How does a small helical protein grip a surface where exposed hydrophobic side chains sit among charges and loop backbone groups? This site on a translation elongation factor-like protein offers all three to a 65-residue minibinder. Every structure and every gain or loss in binding described here comes from computation, not experiment.

Target sequence: MIVSIRNMGAFTMGEKKQIGVITRYFHKIGVAAIMLDDTLSVGNKISIEGATTSFEMTVRSMQMDMKVIESGTKGQEIAIKVPDRVREKDIVYLIE

Starting binder: QELSEDEIYQRLYSIMTALGEEIFRRLREAAGSDPEMVALLEEARRRLSRRMMAIFEDLDEEEDQ

The two are predicted to dock like this:
Amino acid sequence: MIVSIRNMGAFTMGEKKQIGVITRYFHKIGVAAIMLDDTLSVGNKISIEGATTSFEMTVRSMQMDMKVIESGTKGQEIAIKVPDRVREKDIVYLIE
Amino acid sequence: QELSEDEIYQRLYSIMTALGEEIFRRLREAAGSDPEMVALLEEARRRLSRRMMAIFEDLDEEEDQ
């Protein structure tokens, strides 16, 4: 059992939860494909982090297979519009 | 008034996805409750979506020239 949870202050400044990974970036349309490891919903705040990537955004819309969806779950590959360039293998974190 | 190239492609993406969604909604209504037809339609949607995104992948490659 991990009992290394620090005081509540450090824990509440806590941490991003990894929920997916960037699999593709389409730069002309500003769209990123994400393979999800956990649930992501429209309205969630996320950060995308990698060697050359670091920014936060709110998910305004989400698509899978030409269908607008409100949430995606583990194992689904979904598409979102992103405000900045991302690269394959950048990590997607849920902030809330 | 002029749209940037990026704005044109972003609108194209939006239009293509909206048309695809409408087409498959109509096809899904026509299939009724036939589970084999529903499964075939879902596979067709996945394949069409992949080909649509390949168009944008190809356009990205043209700009790299």

Each candidate is made from the template, the best design so far. Residues belong to the binder unless identified as the target's.

Problem: E57 forms a salt bridge with target R24, while D60 hydrogen-bonds to the backbone of target H27 and K28 and to that histidine's side chain. What does E57→G + D60→E do?

Solution: It is expected to be a much weaker binder. G57 loses the salt bridge, and E60 keeps the backbone bonds but misses the histidine side chain. Glutamate may be too long for this loop, and glycine may loosen the second helix.

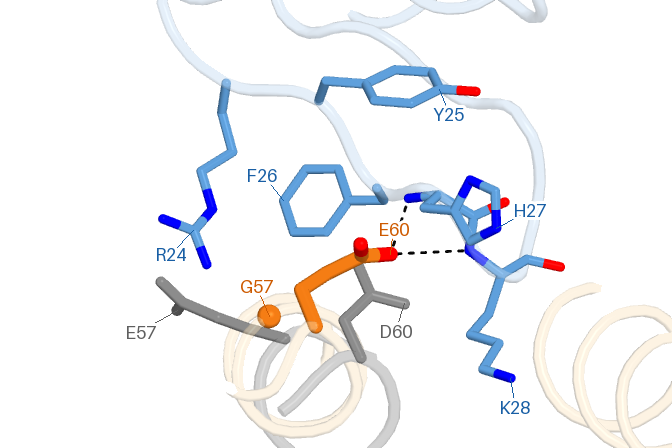
D60→E + E57→G beside target R24, F26, H27 and K28, with old side chains gray, new ones orange and target residues blue. These views use one predicted model apiece and draw its polar contacts as dashes; the text goes by what most predictions agree on, which may be fewer bonds.

Problem: S49 touches target D65 and M66, F56 rests on target I29, and E63 pairs with target K28. How does S49→H + F56→L + E63→W fare?

Solution: The calculation strongly disfavors it. No reliable binding arrangement emerges, so contacts cannot explain the loss.

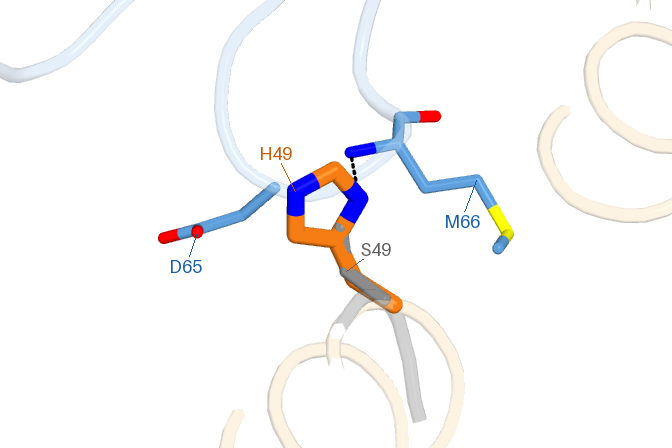
S49→H beside target D65 and M66.

Problem: Q10 contacts target I29, R46 grazes target D65, and D60 bonds to the target's H27–K28 loop. What follows from Q10→M + R46→A + D60→Y?

Solution: The candidate badly underperforms in silico. Its placement is uncertain, but a bulky, neutral tyrosine probably cannot reproduce aspartate's hydrogen bonds.

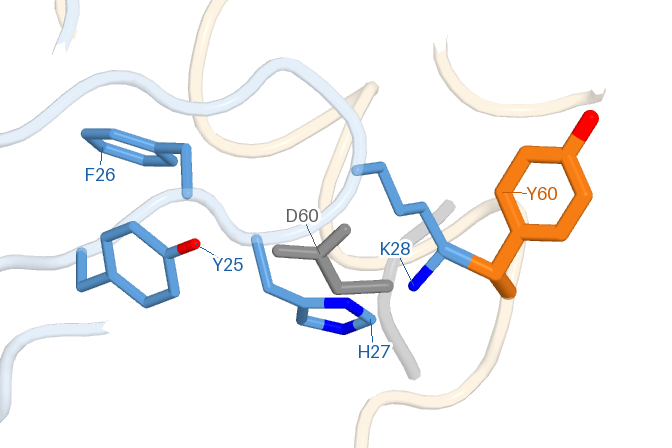
D60→Y beside target F26, H27 and K28.

Problem: Y9 lies against target K28, and R45 against target D65. What is the effect of Y9→M + R45→N?

Solution: The pair is computed to be highly unfavorable. An aromatic ring and a positive charge disappear together, and without a dependable model of the complex, neither can be singled out.

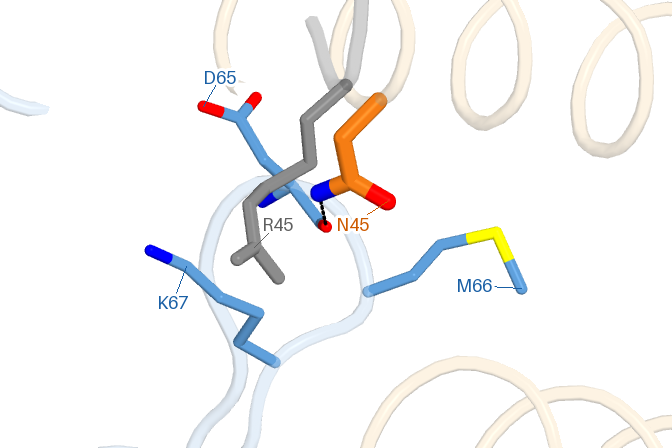
R45→N beside target D65, M66 and K67.

Problem: E21 skims target M66, K67 and V68, F56 covers target I29, and D60 holds the target's H27–K28 loop. What happens with E21→R + F56→H + D60→E?

Solution: Much weaker binding is expected. The new contacts are unclear, though arginine might repel target K67, and histidine offers target I29 a more polar partner.

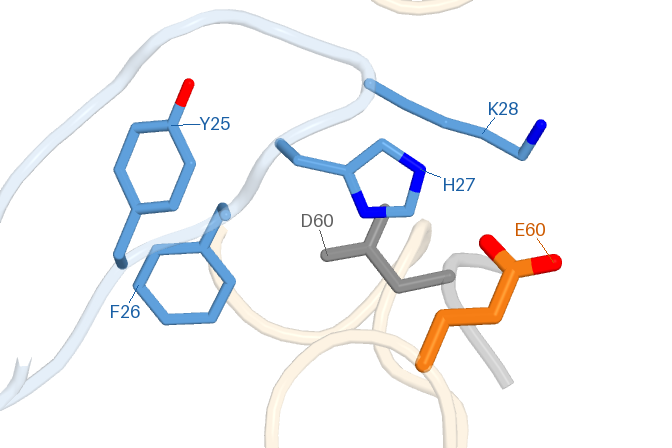
D60→E, laid onto the template's pose, beside target F26, H27 and K28.

Problem: T17 meets target Q63, R50 has no lasting contact, and M52 touches target M66. How does T17→H + R50→Y + M52→I compare?

Solution: The modelled interface deteriorates. H17 hydrogen-bonds to target Q63 and Y50 to target R24, but I52 hardly reaches target M66, Y13 leaves target V31, and E57 loses its salt bridge. The added bonds apparently do not repay these losses.

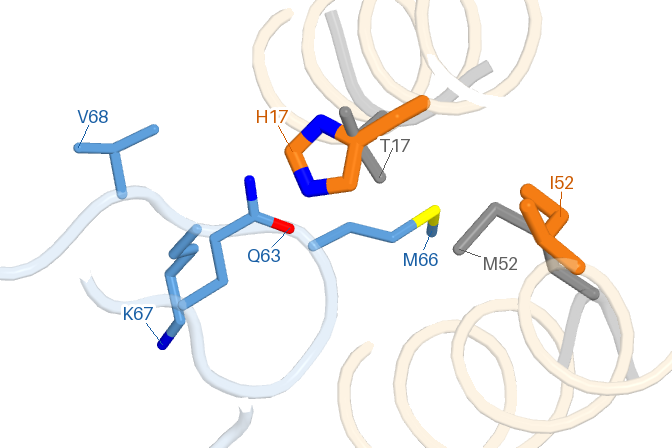
T17→H + M52→I beside target Q63 and M66.

Problem: Y9 leans on target K28, and L48 on target M66. What comes of Y9→E + L48→F?

Solution: It is heavily disfavored by the calculation. E9 gains a salt bridge with target K28 and F48 still meets target M66, while L59 loses its contact. These shifts hardly explain so large a drop; perhaps the tyrosine ring matters, or position 48 dislikes bulk.

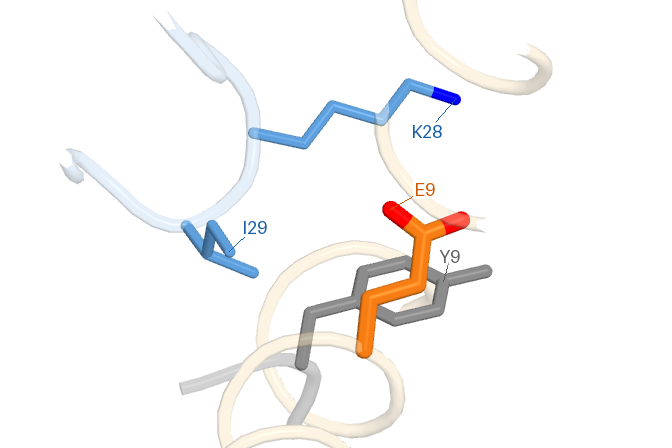
Y9→E beside target K28 and I29.

Problem: E21 only brushes the target's M66–V68 loop, whereas D60 bonds to target H27 and K28. What about E21→Y + D60→Y?

Solution: This candidate underperforms in silico by a wide margin. It cannot be placed with confidence, and losing aspartate's hydrogen bonds is again a plausible cause.

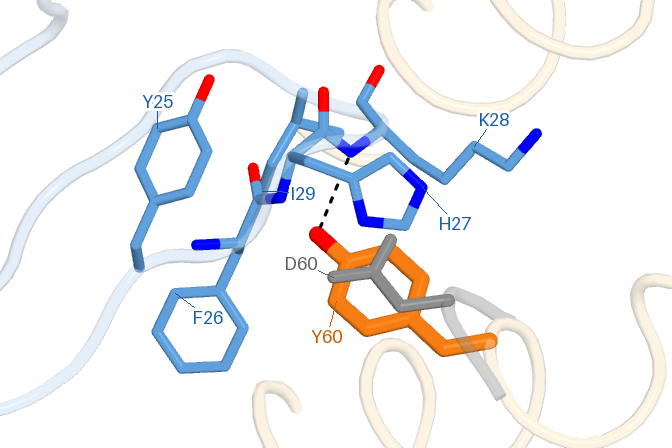
D60→Y beside target F26, H27, K28 and I29.

Problem: T17 contacts target Q63, E21 lies loosely by the target's M66–V68 loop, and L48 touches target M66. What does T17→I + E21→Q + L48→A do?

Solution: The modelled interface improves, and this candidate replaces the starting design as the template. I17 reaches both target Q63 and M66, while Q21 rests on target K67 and hydrogen-bonds to the backbone of target V68. Isoleucine may supply the hydrophobic cover that A48 gives up, and glutamine's amide can donate a hydrogen bond, which a carboxylate cannot.

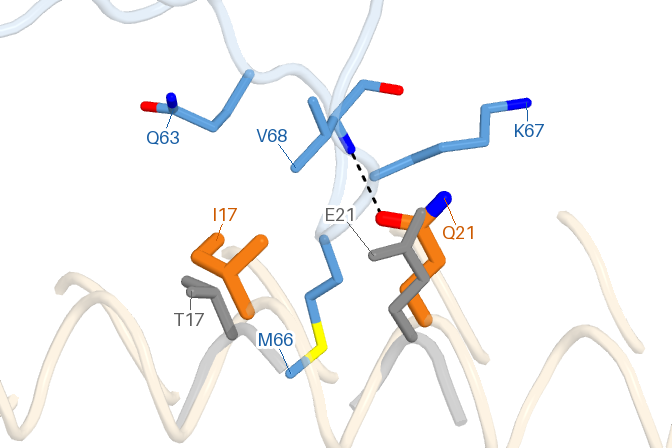
T17→I + E21→Q beside target Q63, M66, K67 and V68.

Problem: E5 forms a salt bridge with target K28, and A48 scarcely reaches target M66. How does E5→Q + A48→F fare?

Solution: It is expected to be a weaker binder. F48 restores contact with target M66, but neutral Q5 loses the salt bridge, which may be worth more.

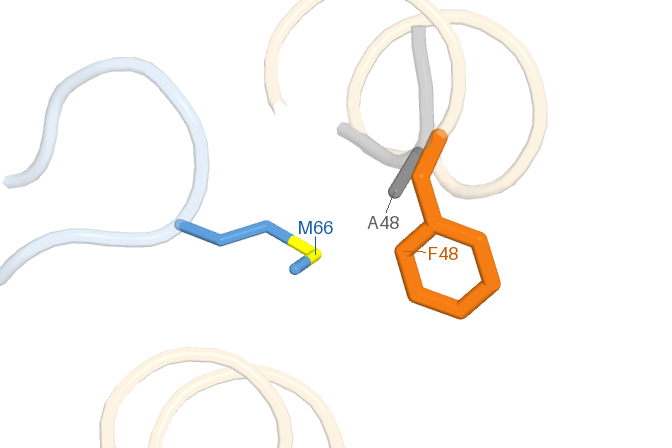
A48→F beside target M66.

Problem: E5 pairs with target K28, which D6 only grazes. What follows from E5→Q + D6→W?

Solution: The change is computed to be unfavorable. Q5 lets go, and W6 merely skims the target's H27–G30 stretch. Removing two negative charges near a lysine is the likely cost.

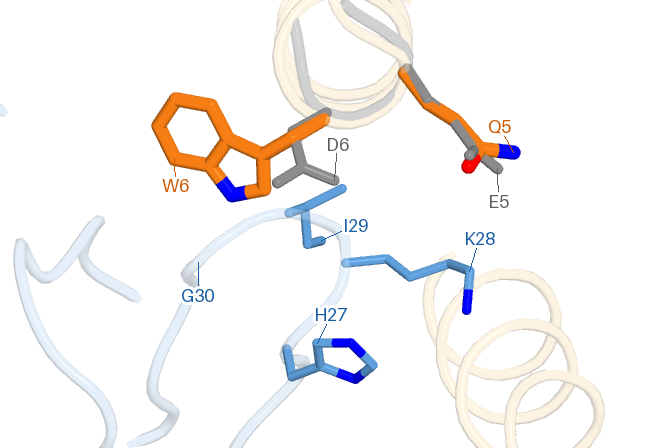
D6→W + E5→Q beside target H27, K28, I29 and G30.

Problem: M53 and E57 touch target F26, E57 also pairs with target R24, and E63 with target K28. What is the effect of M53→F + E57→A + E63→D?

Solution: The candidate outperforms the template in silico and takes its place. F53 and A57 both meet target F26, and D63 retains the salt bridge to target K28. Contact between aromatic rings and alanine's preference for helices may outweigh the lost pairing with target R24.

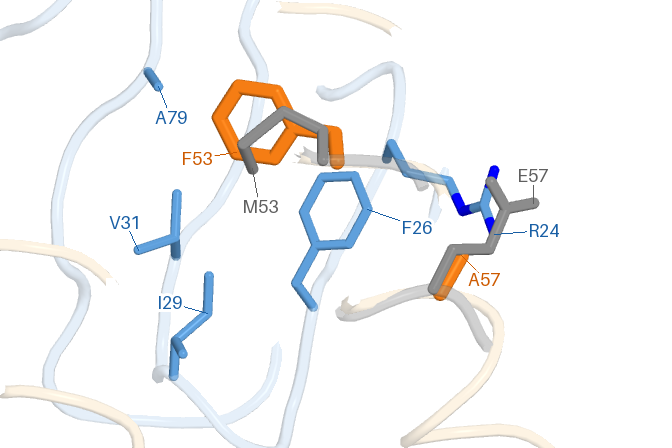
M53→F + E57→A beside target R24, F26 and I29.

Problem: Q21 bonds to the backbone of target M66 and V68, A48 grazes target M66, and D63 pairs with target K28. What happens with Q21→L + A48→G + D63→V?

Solution: The modelled interface deteriorates sharply. L21 touches target K67 and V68 without hydrogen bonds, and V63 forms no salt bridge. Hydrophobic contact seems a poor substitute here, and glycine may also destabilize the helix.

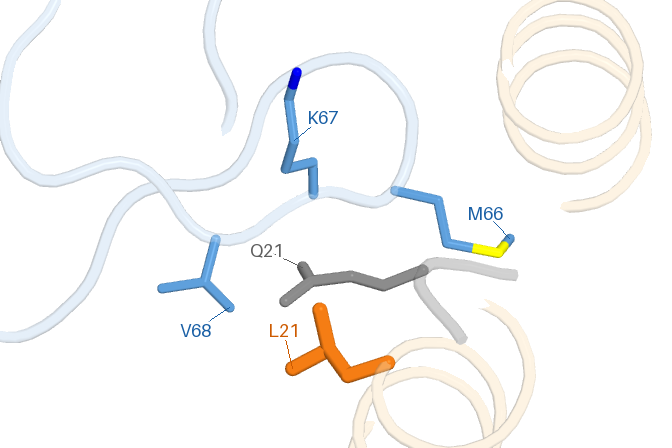
Q21→L beside target M66, K67 and V68.

Problem: L41 makes no consistent target contact, and L59 lies against target K28. How does L41→I + L59→V compare?

Solution: Favored by the calculation, it becomes the template. I41 stays off the interface and V59 still touches target K28, which gains a salt bridge from D6 and closer contact with D63. The smaller valine may let these acids approach, though an internal effect of I41 is also possible.

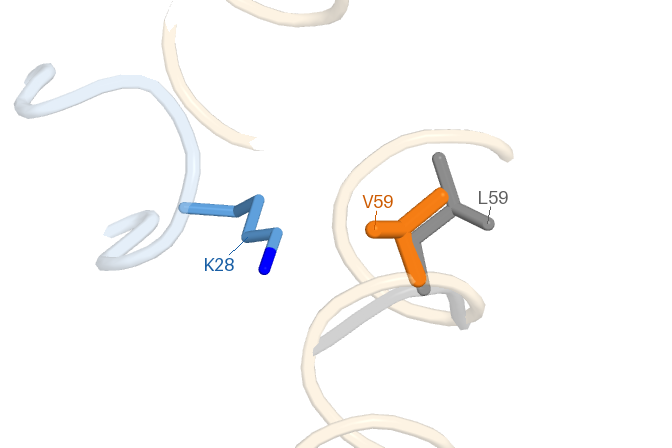
L59→V beside target K28.

Problem: S49 touches target D65, and D60 bonds to the target's H27–K28 loop. What comes of S49→F + D60→Q?

Solution: A far weaker binder is expected. F49 spreads across target Q63 through M66, but Q60 keeps only the hydrogen bond to the backbone of target H27. The extra surface probably cannot replace a short, well-placed carboxylate.

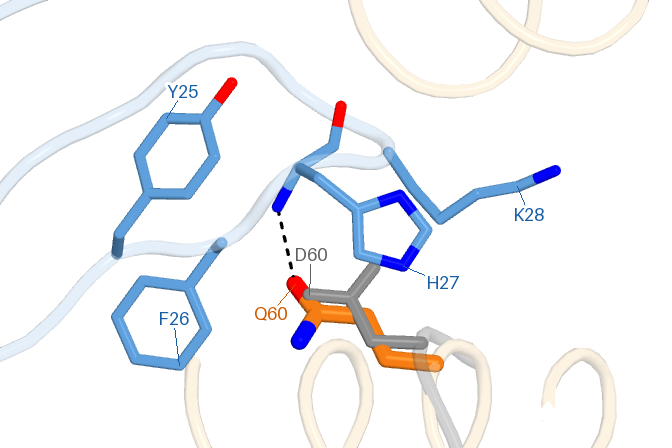
D60→Q beside target F26, H27 and K28.

Problem: I17 rests on target Q63 and M66, while A57 and D64 lightly brush target F26 and H27, respectively. What does I17→L + A57→I + D64→Q do?

Solution: It underperforms in silico. L17 keeps the same partners and I57 reaches target R24 and F26, but Q64 drifts away and Q21 loses its backbone bond to target M66. Leucine's different shape may nudge the first helix out of position.

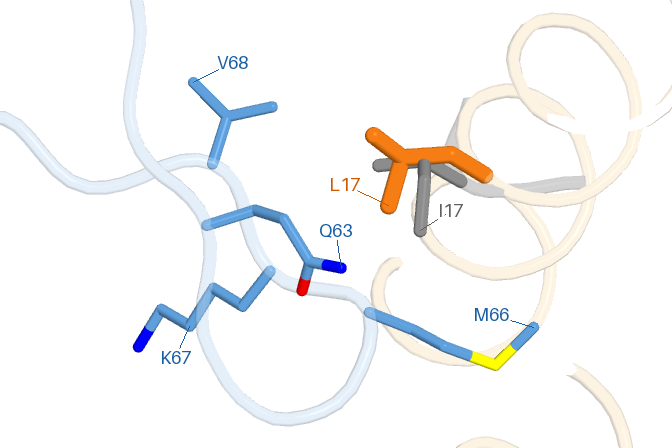
I17→L beside target Q63, M66, K67 and V68.

The best design overall carries T17→I + E21→Q + L41→I + L48→A + M53→F + E57→A + L59→V + E63→D. Its interface is modelled with confidence, and it is expected to be a much stronger binder than the starting design.

Final binder: QELSEDEIYQRLYSIMIALGQEIFRRLREAAGSDPEMVALIEEARRRASRRMFAIFADVDEEDDQ

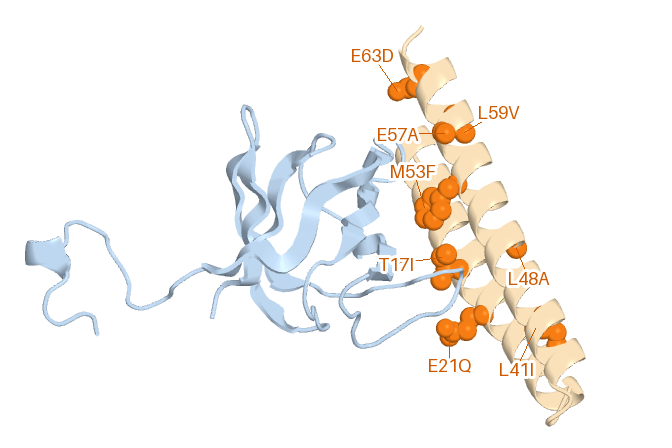
The final complex, with the target pale blue, the binder pale orange and side chains that differ from the start as orange spheres.

The predictions favor a binder that holds both target loops with polar groups and covers the hydrophobic residues between them, although mutations always come in groups here, so individual roles are inferred. At one loop, aspartate at position 60 bonds to target H27 and K28, while acids at 5, 6 and 63 surround that lysine alongside Y9 and V59. At the other, glutamine at 21 bonds to the target backbone, and isoleucine at 17 joins methionine at 52 against target M66. Aromatic side chains fill the middle, with Y13 and F56 on target I29 and F53 on target F26. Alanine suffices at 48 and 57.

Above all, the predictions argue against replacing D60, since every candidate with glutamate, glutamine or tyrosine there falls far behind. They also discourage removing acids near target K28, putting glycine in the second helix, and adding large rings at 48 or 49 merely to gain contact.